Mutations in a minibinder directed at ribosomal protein uS7

The target was small ribosomal subunit protein uS7.

Target sequence: MGPKLLQDPKLPPPADMRSKPAPKRIVTPDPNFQSDIVTKLINRVMKSGKKSVARAQVYTAFGIIKNQTGQEPLPVFLTALENIRPQMEVRSRRIGGAAYQVPSPVRGPRRDSLAIRWLITAAISRPNSQFHTFADKLAVEIIDAANSTGGAIKKKMDTHRMAEANKAFAHFRW

Starting binder sequence: GMSPEEKLEALKAESGEELKQTAIDRLVDADNAVDPIPNLAVEQSQDGSLTDDEIFEQGAARGDRAWDETLEFAMEIMNQ

Co-folded model of the target and the binder:
Amino acid sequence: MGPKLLQDPKLPPPADMRSKPAPKRIVTPDPNFQSDIVTKLINRVMKSGKKSVARAQVYTAFGIIKNQTGQEPLPVFLTALENIRPQMEVRSRRIGGAAYQVPSPVRGPRRDSLAIRWLITAAISRPNSQFHTFADKLAVEIIDAANSTGGAIKKKMDTHRMAEANKAFAHFRW
Amino acid sequence: GMSPEEKLEALKAESGEELKQTAIDRLVDADNAVDPIPNLAVEQSQDGSLTDDEIFEQGAARGDRAWDETLEFAMEIMNQ
């Protein structure tokens, strides 16, 4: 292991280090659903200055889910996320100046982050011919993911397939 | 390629529907890319300043930030 960060107080931080993610915080559960993962979805849809708009979009999507499935939307959403959450990904590693795609297990918080990213990207990518708003698209993507289909599930499957295709490099994992 | 900021500025010069589709395509590209290793983190890893985990975390944060910025722009186009 390299030197600990405590050995750096006399060095100026590199420019890229100022872009490090904020330290992790306890995510406050969403007041209407009492779920920290709903809060994570809302926060990812828009920055904190626009949370009321993001919250309205997510709540509208949940209303659409209830109307279309007859089921409570939070359990449907939780099922969808669990289906999307990856177990494996590839990570780039440099060894002797060469870059390799190394299969690596996905850690807990990153599993949530990837699942939410893939859900949003898949939702917004849906064609406008049948879906008029982001809330419509999000609702349908969540329903599909809960049934193990849709764009986010395809992304999970492709990611696992990539990890398997590179299994010969598993010994480069760190 | 162009930085995420440069990509966002180019998108604003296009028509609304073309711009929306371009932003969506870039979100898909960001989800398909392996997170980049920042050049400065590579230099620090070579002199022992960062561990391999710290290098990965910096690349992942860079990828997350790029994705977040692209999404923010796409959502502004959609008026949401």

All structures and outcomes below were predicted by computation, and none was measured in an experiment.

Trial 1. The binder mutations Glu17→Tyr, Met75→Gln and Glu76→Gln were strongly disfavored relative to the starting design, which remained the reference (the best design so far). Met75 had rested against target Met46 and Phe134, Glu76 had formed a salt bridge with target Lys50, and Glu17 had grazed target Asn128. The variant could not be placed reliably, perhaps because helix 2 lost both a nonpolar contact and a charge pair.

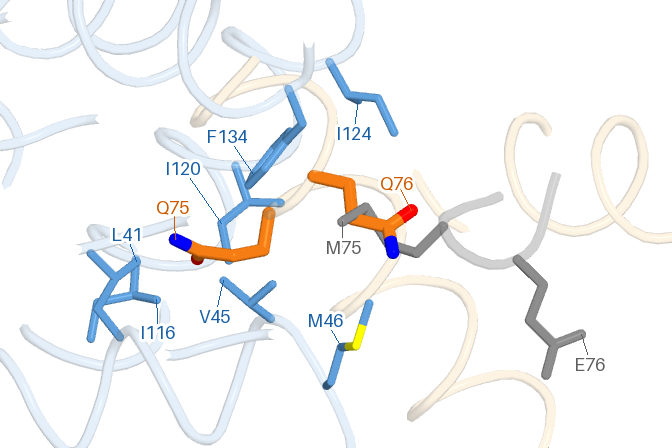
Met75→Gln and Glu76→Gln near target Val45, Met46 and Phe134, with old side chains gray, new ones orange and target residues blue. Throughout, dashed lines are the polar contacts of just the one model drawn; the text goes by what most predictions agree on, which may be fewer bonds.

Trial 2. Pro36→Asp was strongly favored by the calculation and gave the new reference. Neither side chain touched the target consistently, but the binder shifted: its Asp35 gained salt bridges to target Arg117 and Lys155, while its Asp52 and Phe56 left target Trp174. Removing a proline may have relaxed helix 1, and the added negative charge may have suited this basic surface.

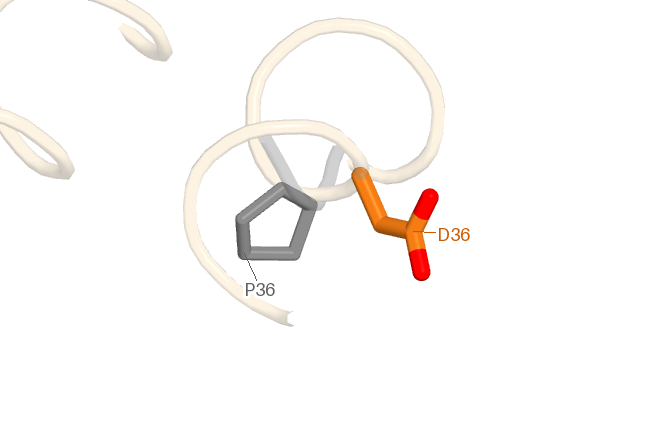
Pro36→Asp, with no target residue near enough to be drawn.

Trial 3. The calculation favored Ser3→Thr, Ala23→Val, Val34→Thr and Asp64→Glu, and all four were carried forward. Asp64 had scarcely reached target Arg44 and Arg117, whereas Glu64, one methylene longer, formed salt bridges with both. Thr34 lay against target Arg117 as valine had, and binder positions 3 and 23 made no lasting contact. The longer acid was a plausible source of the gain, although it was not tested alone.

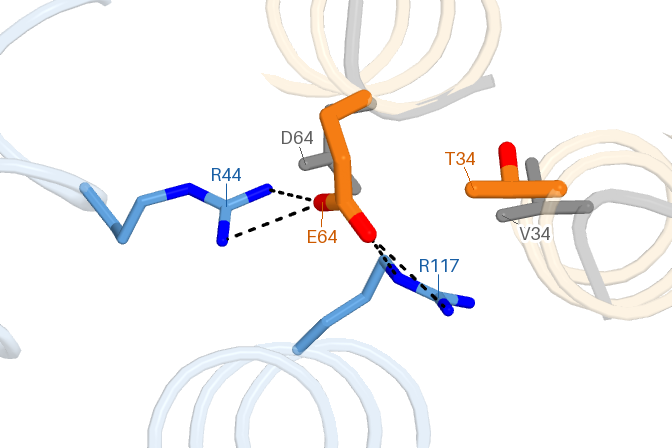
Asp64→Glu and Val34→Thr with target Arg44 and Arg117.

Trial 4. Glu14→Met, Asp31→Met and Gly63→Ala were together heavily disfavored. Asp31 had paired with target Arg117 and Lys155, while Glu14 and Gly63 had no stable partner on the target. Methionine could not supply those salt bridges, but no dependable model of the complex emerged, and the responsible mutation could not be identified.

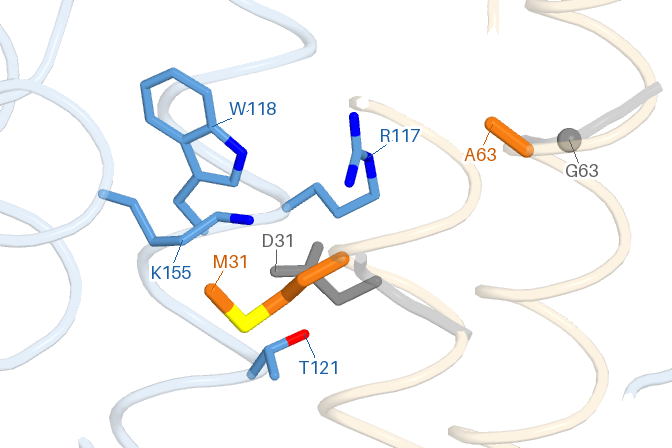
Asp31→Met and Gly63→Ala overlaid on the earlier pose, with target Arg117, Trp118, Thr121 and Lys155.

Trial 5. Val28→Leu, Leu40→Glu, Phe56→Tyr and Arg65→Glu were disfavored by a wide margin. Phe56 had lain against target Arg91 and Arg110; in a shifted pose, Tyr56 met target Ser92 and Arg94 instead. Binder Asp35 lost its bonds to target Arg117 and Trp118, and the other three new side chains made no persistent contact. The added hydroxyl may have fitted the ring's original site poorly.

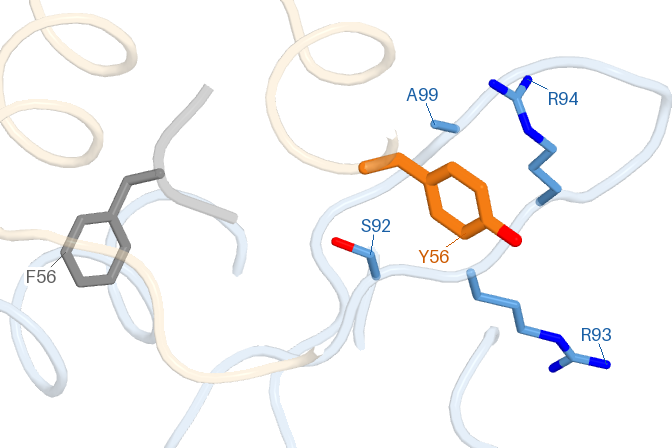
Phe56→Tyr with target Ser92, Arg93, Arg94 and Ala99.

Trial 6. The single mutation Gln21→Glu was strongly disfavored. Gln21 had held no regular contact with the target, yet the variant had no reliable placement. The contacts did not explain this result, which showed that extra negative charge was not always helpful against this basic target.

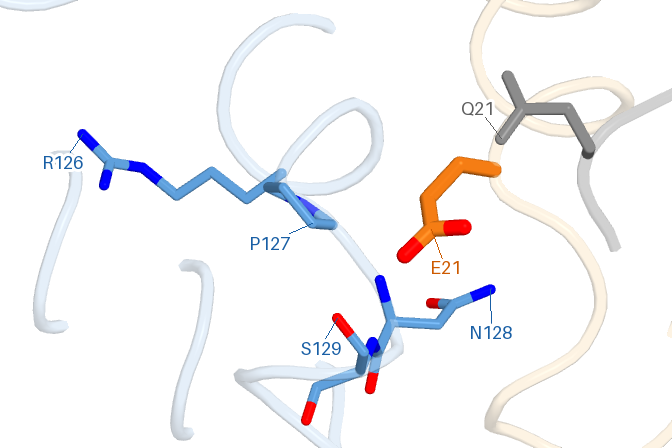
Gln21→Glu overlaid on the earlier pose, with target Arg126, Pro127, Asn128 and Ser129.

Trial 7. The calculation sharply disfavored Leu19→Asp, Arg26→Leu and Met75→Phe. Met75 had touched target Phe134, but Phe75 found no lasting partner, and the displaced binder lost hydrogen bonds to target Arg94, Arg117 and Trp118. A rigid ring may have fitted less well than flexible methionine. Binder positions 19 and 26 stayed out of steady contact, although aspartate could have destabilized helix 1.

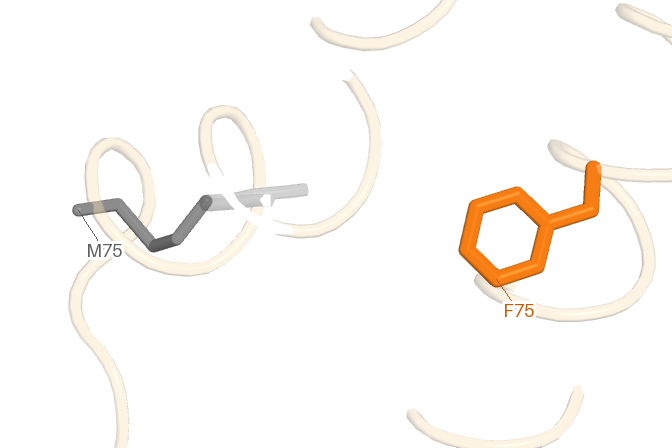
Met75→Phe, with no target residue within drawing distance.

Trial 8. A variant carrying Gly16→Glu, Leu40→Pro, Val42→Pro and Trp67→Phe was strongly disfavored. Phe67 still met target Arg44 and Arg117 but lost target Ile120 and, lacking the indole NH, the hydrogen bond to target Thr121. Pro42 gave up valine's packing against target Ser92 and Arg94, and binder Asn39 lost its hold on that strand as the pose moved. The two prolines may also have distorted helix 1.

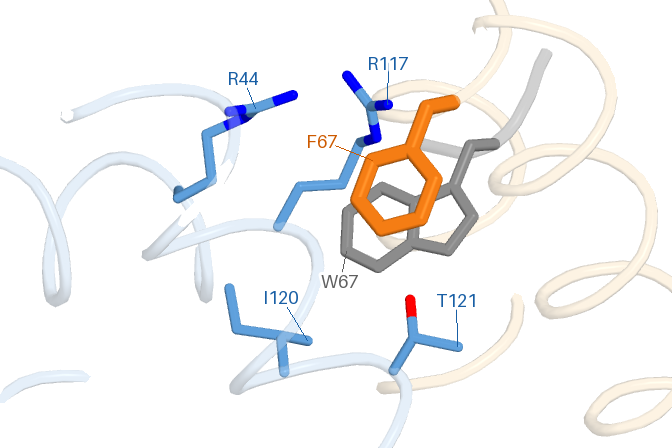
Trp67→Phe with target Arg44, Arg117, Ile120 and Thr121.

Trial 9. Glu17→Ala, Ser45→Thr and Glu64→Lys were heavily disfavored as a set. No credible pose was obtained. In the reference, Glu17 had brushed target Asn128, Ser45 had made a backbone hydrogen bond with target Arg94, and Glu64 had bridged target Arg44 and Arg117. Repulsion between lysine and those two arginines was a likely cause, though not an isolated one.

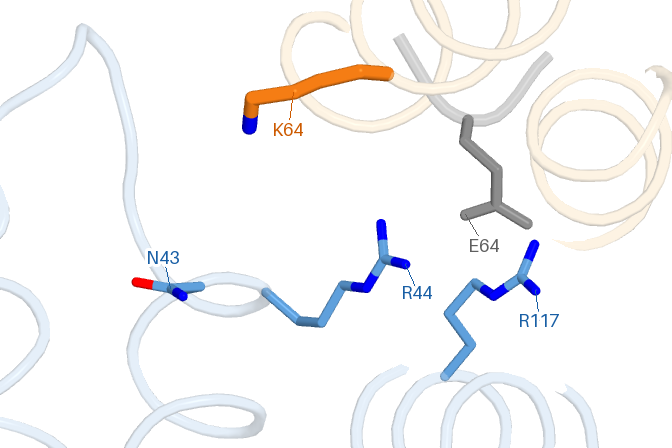
Glu64→Lys with target Asn43, Arg44 and Arg117.

Trial 10. The calculation strongly disfavored Asp36→Leu, Ser45→Val, Arg65→Lys and Met78→Arg. The binder's position became uncertain. Asp36 and Arg65 had lacked steady contacts, Ser45 had bonded to target Arg94, and Met78 had lightly touched target Ile124 and Lys137. Losing the acid introduced in trial 2, or bringing arginine near a target lysine, may have contributed.

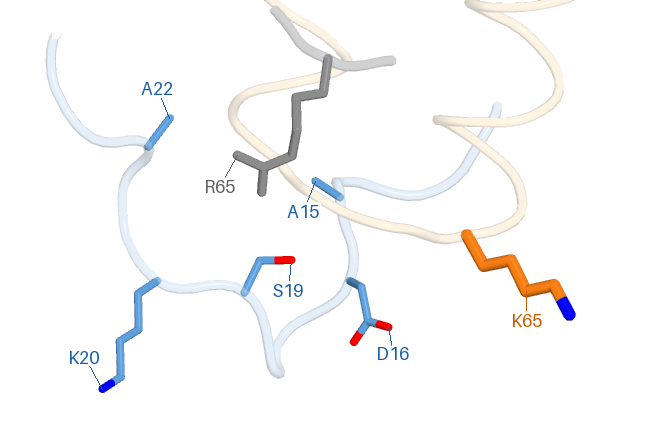
Arg65→Lys overlaid on the earlier pose, with target Asp16, Ser19 and Lys20.

Trial 11. Asp31→Met, Glu57→Asp and Gly63→Ala were favored, and this variant replaced the trial 3 design as the reference. Met31 gave up the salt bridges to target Arg117 and Lys155 but stayed against target Thr121. Asp57 only grazed target Arg91, with which glutamate had paired, Ala63 just reached target Arg117, and binder Val28 settled against target Ile124 and Ser125. Nonpolar packing may have offset the lost charge pairs. Trial 4 shared two of these mutations, which suggested either that Glu14→Met had been harmful there or that Glu57→Asp was needed here.

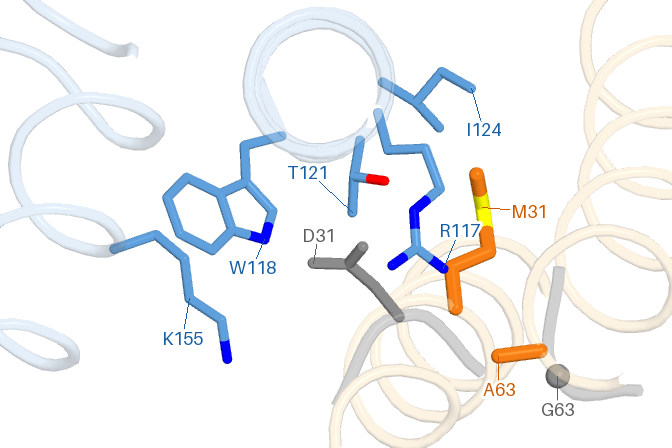
Asp31→Met and Gly63→Ala with target Arg117, Thr121, Ile124 and Lys155.

Trial 12. Asn39→Asp alone was disfavored by a large margin. Asn39 had hydrogen-bonded to the backbone of target Val90 and Ser92, whereas Asp39 merely skimmed that strand. The binder shifted, and its Met31 left target Thr121. An amide can donate hydrogen bonds and a carboxylate cannot, which probably explained why so similar a shape was not tolerated.

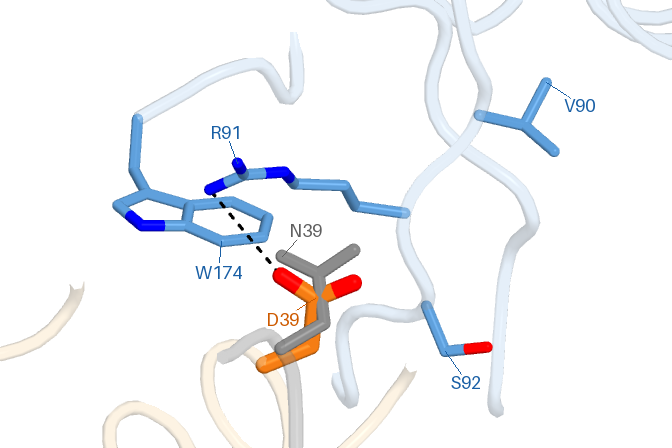
Asn39→Asp with target Val90, Arg91, Ser92 and Trp174.

Trial 13. Glu17→Leu, Gln21→Ile and Val42→Glu were strongly disfavored, leaving no trustworthy pose. In this reference Glu17 had no steady contact, Gln21 hydrogen-bonded to target Asn128, and Val42 sat against target Ser92 and Arg94. Loss of the amide or of the compact nonpolar side chain could have been responsible.

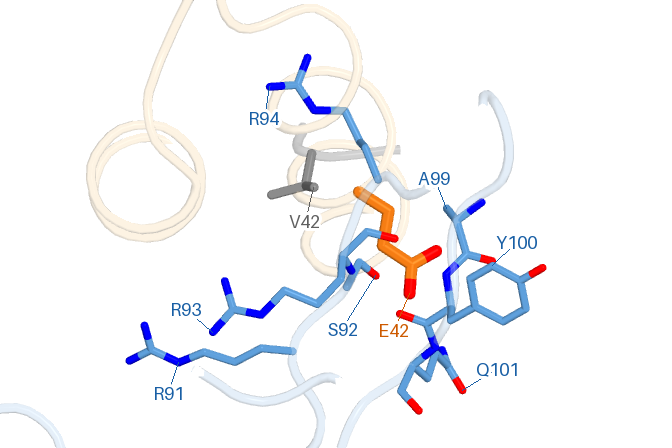
Val42→Glu overlaid on the earlier pose, with target Ser92, Arg94, Ala99 and Gln101.

Trial 14. Glu43→Asn was neither favored nor disfavored, and the reference was retained. Asn43 kept the hydrogen bond to target Ser92 but lost the packing against that residue and target Ala99. Elsewhere, a salt bridge to target Arg91 formed and one to target Arg93 was lost. Neither the charge nor the length of glutamate appeared essential.

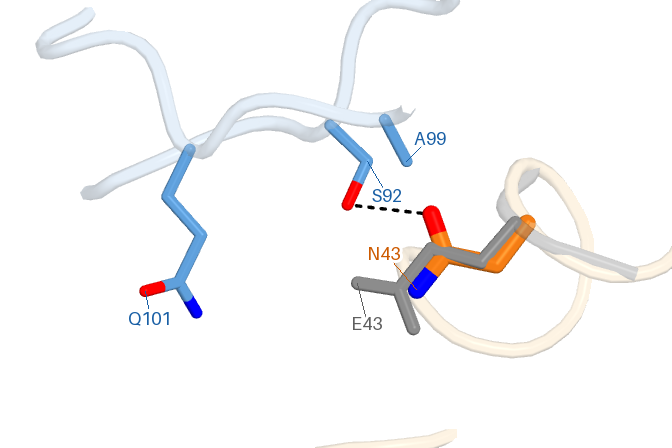
Glu43→Asn with target Ser92, Ala99 and Gln101.

Trial 15. The calculation was essentially indifferent to Leu71→Met, which was not adopted. Leu71 had contacted target Ile120, and Met71 also reached target Val45, Ile124 and Phe134, while binder Met78 left target Lys137. This hydrophobic patch apparently accepted either side chain, with no advantage from the broader contact.

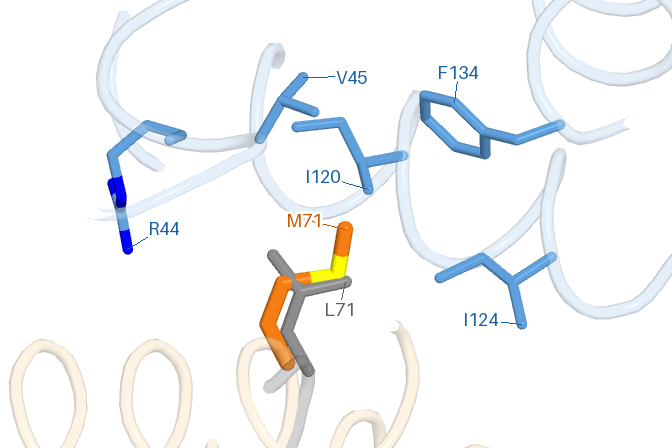
Leu71→Met with target Val45, Ile120, Ile124 and Phe134.

Trial 16. Leu40→Gln was about neutral and was not carried forward. Neither residue engaged the target steadily, consistent with a position outside the interface. Around target Lys47, binder Asp68 gained a salt bridge and binder Glu72 lost its packing.

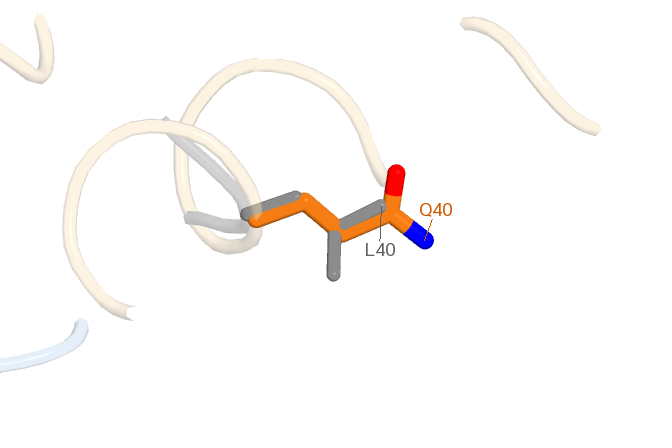
Leu40→Gln, with no target residue close enough to be shown.

The best design overall came from trial 11 and was strongly favored over the start, with a confidently predicted interface. It carried Ser3→Thr, Ala23→Val, Asp31→Met, Val34→Thr, Pro36→Asp, Glu57→Asp, Gly63→Ala and Asp64→Glu.

Final binder sequence: GMTPEEKLEALKAESGEELKQTVIDRLVDAMNATDDIPNLAVEQSQDGSLTDDEIFDQGAARAERAWDETLEFAMEIMNQ

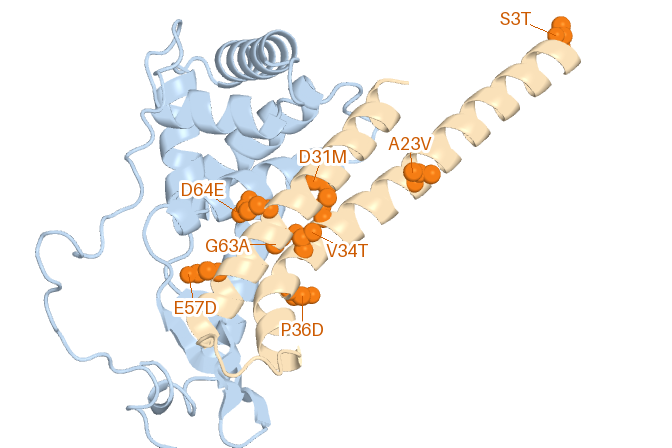
The final complex, with the target pale blue, the binder pale orange and side chains that differ from the start as orange spheres.

The predictions favored a binder with acids placed within reach of the target's basic residues: Asp35 at target Arg117 and Lys155, Glu64 at target Arg44 and Arg117, Asp52 and Asp53 along the arginine-rich strand, and Asp68, Glu72 and Glu76 toward target Arg44 and Lys47. Among single mutations, they preferred aspartate over proline at binder position 36, and amides over acids at positions 21 and 39, the latter bonding to the target's strand backbone.

The favored design also set nonpolar Val28, Met31, Trp67, Leu71, Met75 and Met78 over the target surface around Ile120, Thr121, Ile124 and Phe134, with binder Val42 and Phe56 against the strand. Binder positions 40, 43 and 71 tolerated glutamine, asparagine and methionine, respectively. The clearest changes to avoid were Gln21→Glu and Asn39→Asp. Less certainly, since they occurred only in combinations, the predictions argued against prolines at binder positions 40 and 42, glutamate at 42, tyrosine at 56, lysine at 64, phenylalanine at 67, and glutamine or phenylalanine at 75.